Researcher: The target is ketohydroxyglutarate aldolase from Actinomycetes, possibly just one domain: MSDRITVSVNDDHVTQIDDLAERLRTAGMRVDQVLSAAGMITGAVDQDRRASIAMVPGVAAVEDETSFQLPPPESDIQ

The starting design is an 80-residue minibinder: PSPKEREERFVSYMVKAMPIFLKILKASDDPEEQKAYKANKEIYDAGISDPLKAQLFIMALKRSAKVMRRFLKVFGKVMQ

Predicted complex (target, then binder):
């Protein structure tokens, strides 16, 4: 089973994001999107390989695809 | 409304807000806001689902207090 995740890239490594994506692939991530301007890489990884992703140099954070940090706003009143 | 319906409404709102905010950022001559424009335009144009667009947009907004303040100034009553 694969978890869908988003990897945030440290600012120090943003200019080398394609190299980071390849290292993530080697560590077990199936990379879908490399968003170089946003500093983000999306894809999937088996749960038992997720810790390996977090250990790759240049990774700032690993978040589940549906994880939101802000509460939803109230209904739009337009 | 169910929790799923609230999430769907939030996602729809955020995705609809993106092109409006992109227009604001594009017009800015602030280098930090121009960097945010490029990041958020890349996210919006990506072939990804609306829930993922909303998530990545929020993540990008969190990277700059200046950009987040601009966003809340324009859309803040909805975020409160």
């Amino acid at each position: 089973m694969s978890d869908r995740i988003t990897v945030s890239v440290n600012d120090d490594h943003v200019t080398q994001i394609d190299d980071l994506a390849e290292r993530l692939r080697t560590a077990g991530m199936r990379v879908d999107q490399v968003l170089s301007a946003a500093g983000m890489i999306t894809g999937a990884v088996d749960q038992d390989r997720r810790a390996s992703i977090a250990m790759v140099p240049g990774v700032a954070a690993v978040e589940d695809e549906t994880s939101f940090q802000l509460p939803p706003p109230e209904s739009d009143i337009q | 409304p169910s929790p799923k319906e609230r999430e769907e409404r939030f996602v729809s709102y955020m995705v609809k807000a993106m092109p409006i905010f992109l227009k604001i950022l594009k017009a800015s001559d602030d280098p930090e806001e121009q960097k945010a424009y490029k990041a958020n335009k890349e996210i919006y144009d990506a072939g990804i689902s609306d829930p993922l667009k909303a998530q990545l947009f929020i993540m990008a907004l969190k990277r700059s207090a200046k950009v987040m303040r601009r966003f809340l100034k324009v859309f803040g009553k909805v975020m409160q």

Where do they meet?

Modeller: Mainly where binder helices 2 and 3 lie against the target's strands and loops. Binder E42 hydrogen-bonds to the backbone of target S36, A37 and A38, while binder L56 and M59 cover target T6 and M40. Binder E7 and I58 touch target F68. All structures and binding outcomes here are computed, not measured.

Researcher: Are the binder changes F10→I and Q55→Y likely to reinforce the interaction?

Modeller: No, they likely undermine it, so the start remains the incumbent. In helix 3, tyrosine reaches target F68 but gives up glutamine's hydrogen bond to the target D64 backbone. That loss may outweigh the new packing, which includes binder I10 against target L70.

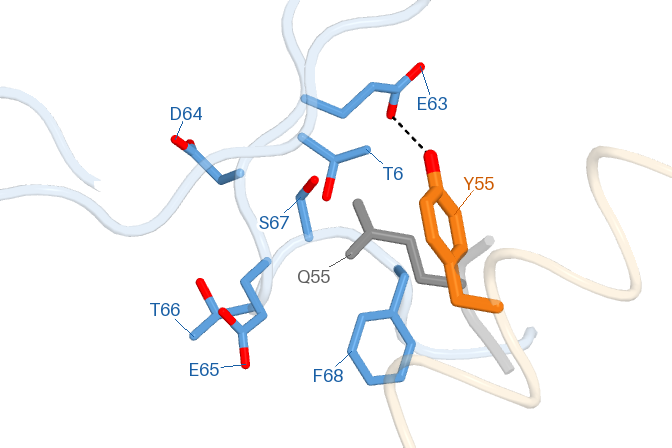
Q55→Y near target D64, E65 and F68, with the old side chain gray, the new one orange and target residues blue. Here and below, any dashes link polar atoms that lie close in one sampled model; some don't hold up in repeat predictions, and the text doesn't count them.

Researcher: Can you tell me whether I43→T with L56→R damages the interface?

Modeller: Yes, binding likely suffers badly. Arginine hydrogen-bonds to target Q33 and forms a salt bridge with target E65, but leucine's packing on target T6 and M40 disappears. Threonine also loses target A38. The polar gains seem a poor exchange for that nonpolar cover.

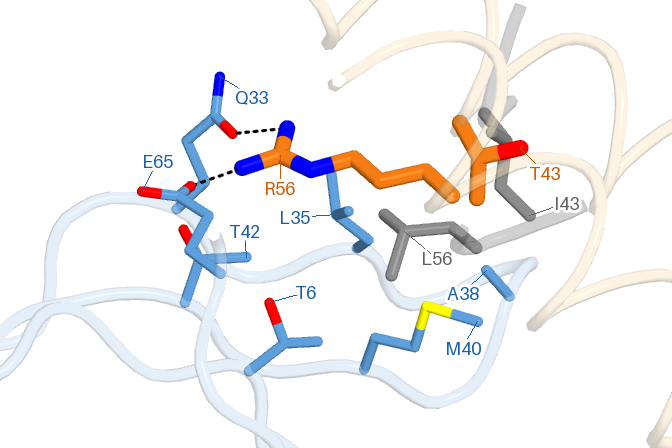
L56→R and I43→T among target T6, Q33, A38, M40 and E65.

Researcher: Do I48→M and A60→V reduce binding?

Modeller: No, predicted binding increases, and this mutant becomes the incumbent. Binder loop residue 48 moves its contact from target Q33 to L35, and the binder G47 backbone now hydrogen-bonds to that glutamine. Binder residue 60 still only grazes target M40, so the loop is the likelier contributor, though neither change is isolated.

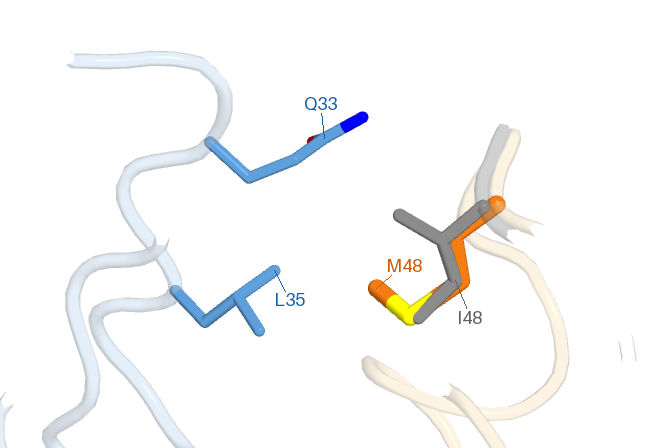
I48→M beside target Q33 and L35.

Researcher: Does it bind better with K62→D and R63→I?

Modeller: No, it is predicted to be far worse. The old lysine hydrogen-bonds to target Q69, and the arginine to the target A38 backbone. Both donors are removed, but the mutant cannot be placed reliably, so its contacts are unknown.

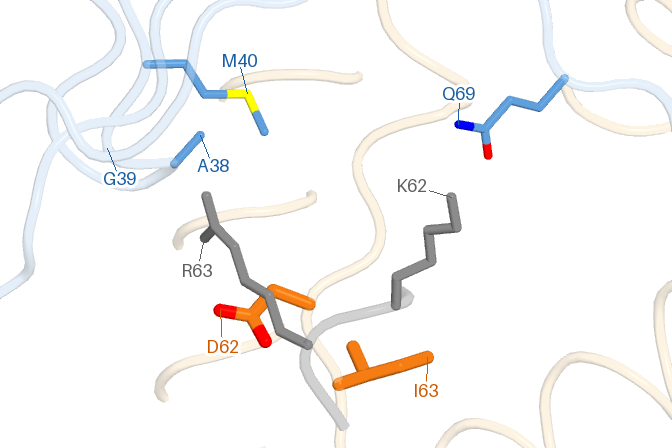
R63→I and K62→D laid onto the incumbent's pose, near target A38 and Q69.

Researcher: Is the interaction likely to be reinforced by E42→R and F75→V?

Modeller: No, it is likely much weakened. Glutamate in helix 2 suits the backbone NH groups of target S36 to A38. Arginine cannot accept those hydrogen bonds and binds the target V34 backbone instead, while the binder loop loses target Q33 and L35. Binder position 75 has no lasting contact either way.

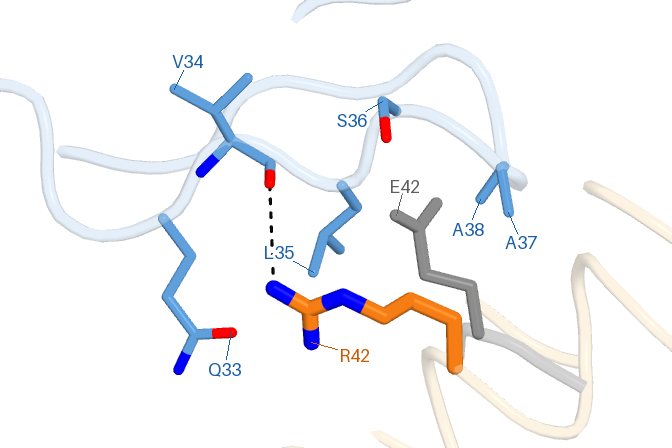
E42→R alongside target Q33 through A38.

Researcher: Would M48→N with I58→D damage the interface?

Modeller: Yes, binding likely suffers greatly. The methionine rests on target L35, and the isoleucine lies at the edge of target F68 and Q69. Polar replacements plausibly suit these partly greasy surroundings poorly, although there is no dependable pose to inspect.

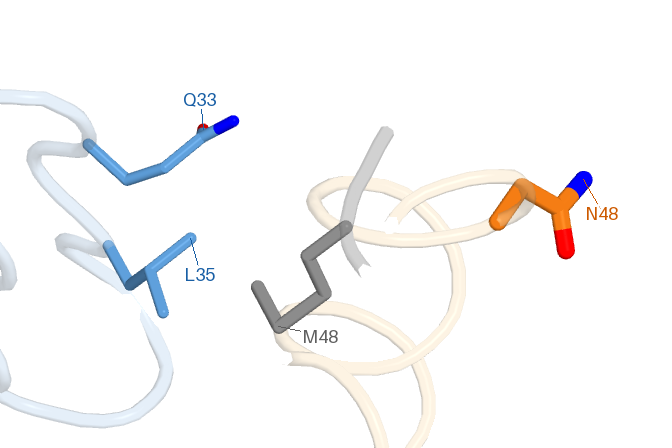
M48→N laid onto the incumbent's pose, beside target Q33 and L35.

Researcher: Do L52→I and L56→Q reduce binding?

Modeller: Yes, sharply, in the prediction. Isoleucine keeps the contact with target E65, but glutamine retains only target M40, losing T6. The pose shifts, and binder E7 and F10 leave target F68. This again suggests that binder position 56 prefers a nonpolar side chain.

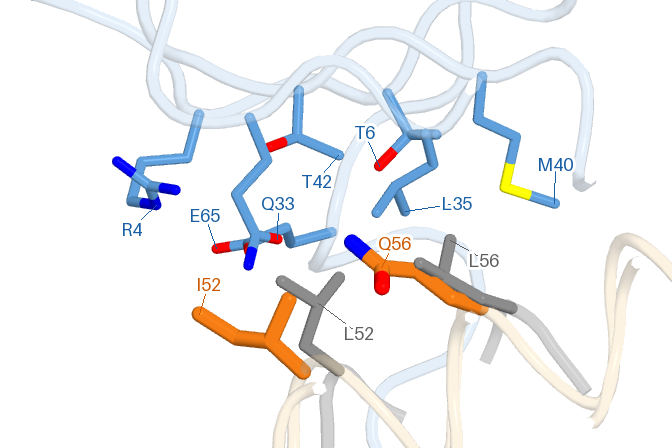
L56→Q and L52→I near target T6, M40 and E65.

Researcher: Is binding better with K62→N and F75→L?

Modeller: Yes, it is predicted to be better, and both changes carry forward. Asparagine merely brushes target Q69, where lysine makes a hydrogen bond, and binder position 75 in helix 4 still lacks a stable contact. The contacts don't explain this gain.

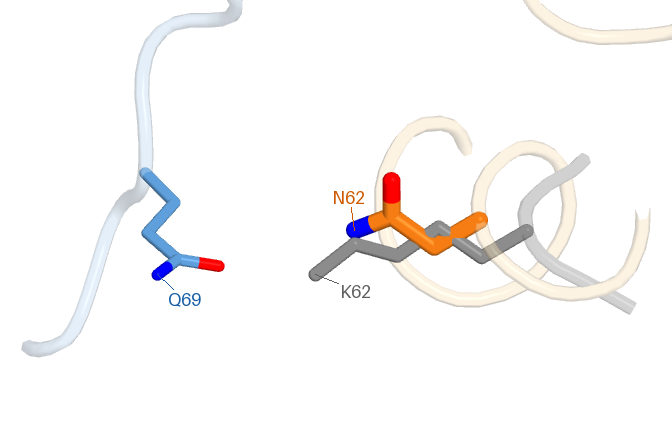
K62→N next to target Q69.

Researcher: Are F10→V, A39→E, M59→I and V60→I likely to strengthen the interaction?

Modeller: No, they likely weaken it. Binder I59 keeps target M40 but loses T6 and E63, and binder V10 loses target F68. Binder E39 still touches target A38, and binder I60 settles against target M40. Shorter reach at binder positions 10 and 59 may be the cost.

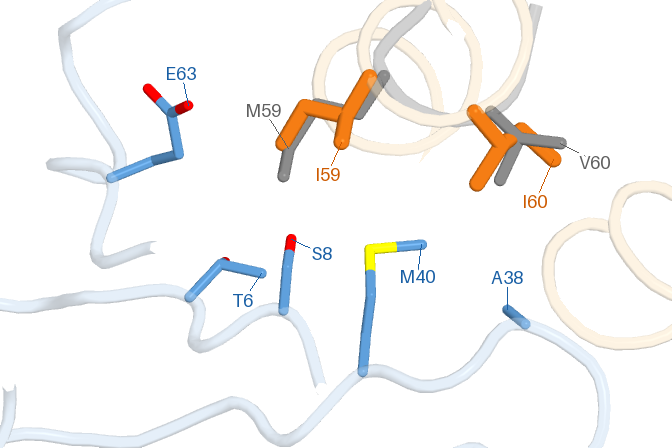
M59→I and V60→I near target T6, M40 and E63.

Researcher: Can you say whether K38→N, A54→V, F57→W and A65→P harm the interface?

Modeller: They likely benefit binding, and all four join the incumbent. Valine offers target F68 more nonpolar surface than alanine does, and binder F10 gains target P73. Binder N38 only skims target A37, while binder W57 and P65 make no consistent target contact. No single change can take the credit.

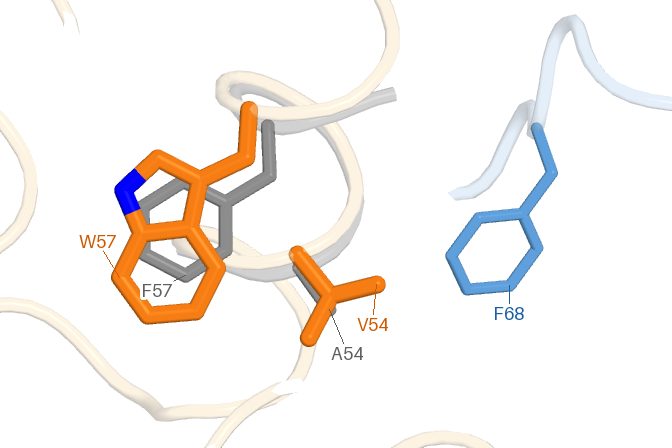
A54→V and F57→W with target F68.

Researcher: Do M48→Y and Q55→R reduce binding?

Modeller: Yes, a large drop is predicted. Tyrosine adds hydrogen bonds to target Q33 and T42. However, the incumbent's Q55 bonds to the backbone of target D64, E65 and S67, and arginine keeps only the E65 bond. Glutamine's amide both donates and accepts, which may fit this stretch better.

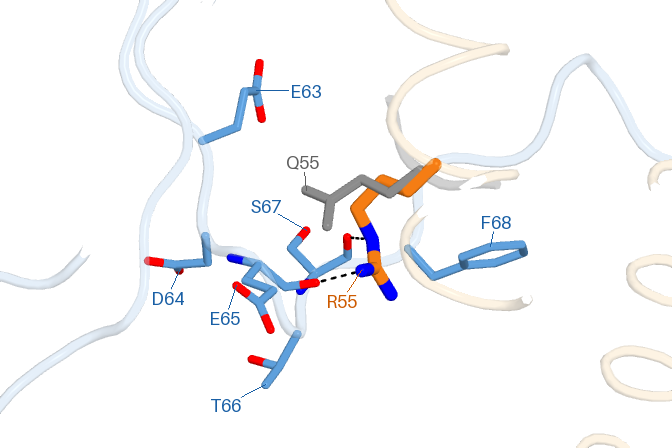
Q55→R beside target D64, E65, S67 and F68.

Researcher: Does it bind better with E42→D, L52→F, Q55→H and I58→V?

Modeller: No, modelled binding is far worse. Aspartate preserves glutamate's contacts, and phenylalanine adds target T42. Histidine, though, trades glutamine's backbone bonds for target F68, and valine touches target P71 instead of F68, Q69 and L70. Those last two changes look the likelier causes.

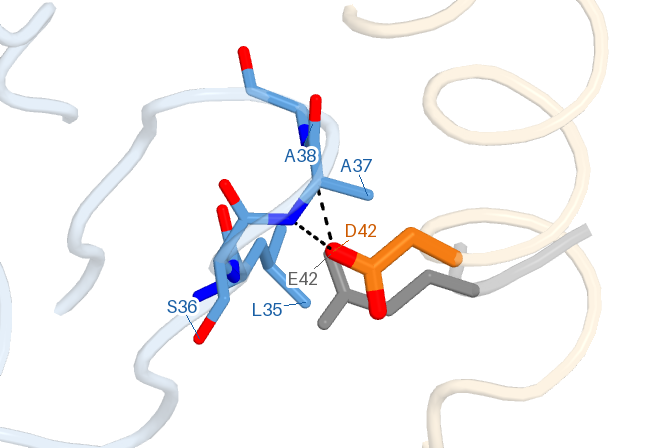
E42→D against target L35, S36, A37 and A38.

Researcher: Is the interaction likely to be reinforced by P51→R, Q55→N, M59→I and G76→K?

Modeller: No, likely undermined. The shorter asparagine keeps backbone bonds to target E65 and S67 but misses D64, which may matter. Arginine leans on target F68, lysine has no regular partner, and isoleucine here reaches target T6, M40 and E63, so it need not cost packing.

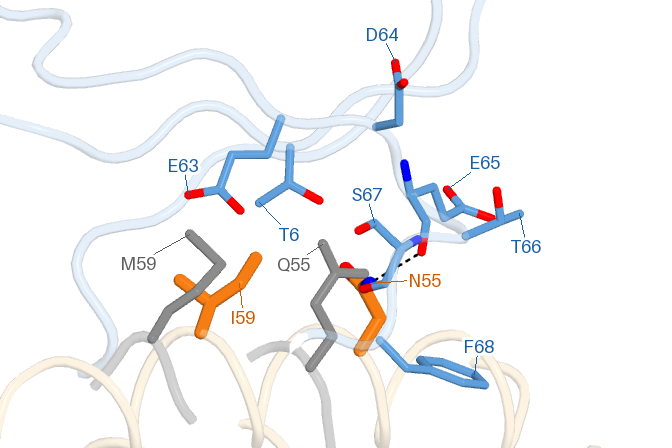
Q55→N and M59→I near target T6, E63, D64, E65 and S67.

Researcher: Would E7→D, K35→R, N62→L and R63→M damage the interface?

Modeller: Yes, binding likely suffers severely. Aspartate in helix 1 loses glutamate's contact with target F68, and methionine cannot replace arginine's hydrogen bond to the target A38 backbone. Either loss could contribute. Binder R35 and L62 make no persistent target contact.

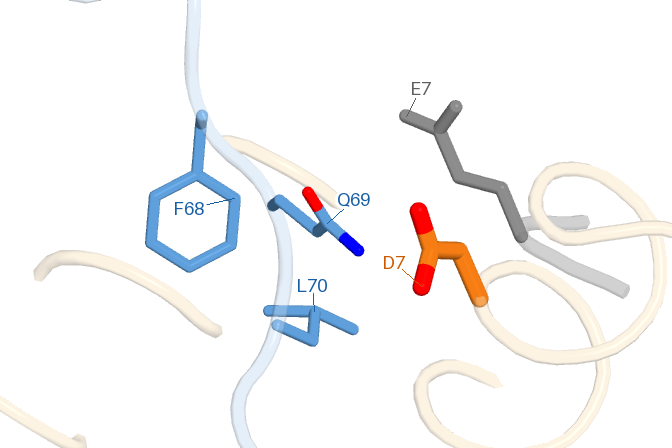
E7→D near target F68, Q69 and L70.

Researcher: Do M48→D and P51→A reduce binding?

Modeller: Yes, computed binding falls steeply. Aspartate stays marginally in touch with target Q33 but leaves L35, while alanine meets target S67. Such small shifts hardly explain the drop, though a charge near that leucine may be unfavorable.

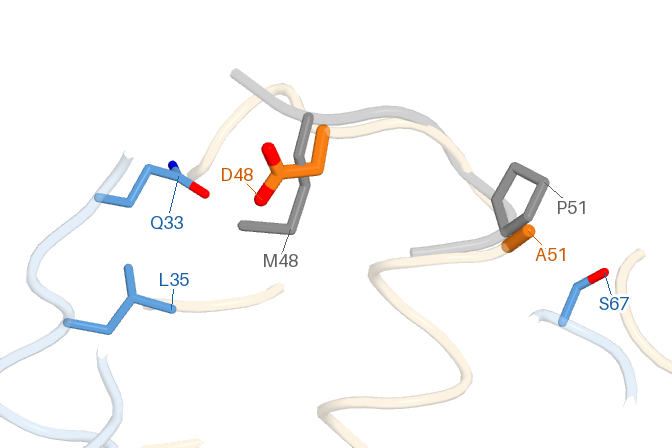
M48→D and P51→A with target Q33, L35 and S67.

Researcher: Is binding better with E42→V and Q55→W?

Modeller: No, it is expected to be far worse. Valine sits against target L35, A37 and A38, and tryptophan against target E63 and F68, but both sets of backbone hydrogen bonds vanish. Packing apparently cannot substitute for them.

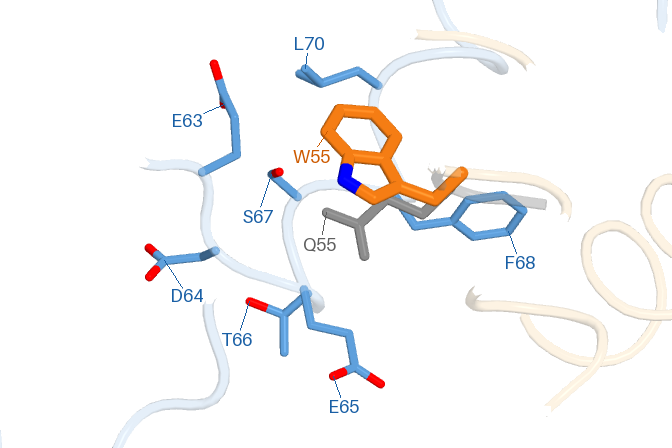
Q55→W beside target E63 through F68.

Researcher: Which design is best overall?

Modeller: The incumbent carrying K38→N, I48→M, A54→V, F57→W, A60→V, K62→N, A65→P and F75→L. Its interface is confidently modelled, and it is predicted to bind far better than the start: PSPKEREERFVSYMVKAMPIFLKILKASDDPEEQKAYNANKEIYDAGMSDPLKVQLWIMVLNRSPKVMRRFLKVLGKVMQ

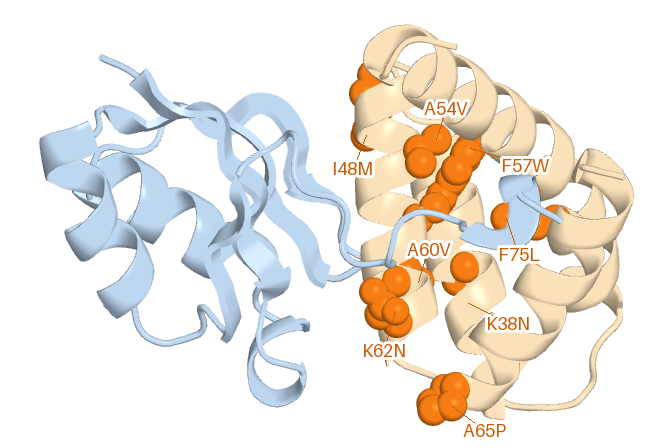
The final complex, with the target pale blue, the binder pale orange and side chains that differ from the start as orange spheres.

Researcher: What does this target want from a binder?

Modeller: The predictions favor side chains that hydrogen-bond to its exposed backbone: a carboxylate at binder 42 for target S36 to A38, glutamine at binder 55 for target D64, E65 and S67, and arginine at binder 63 for target A38. They also favor nonpolar packing, with binder L56 and M59 over target M40, binder V54 and I58 against target F68, and methionine at binder 48.

Since the changes come in groups, individual preferences are inferences. Still, the predictions argue against polar residues at binder 56, asparagine or aspartate at binder 48, shortening binder E7 or I58, and above all trading backbone hydrogen bonds for extra packing.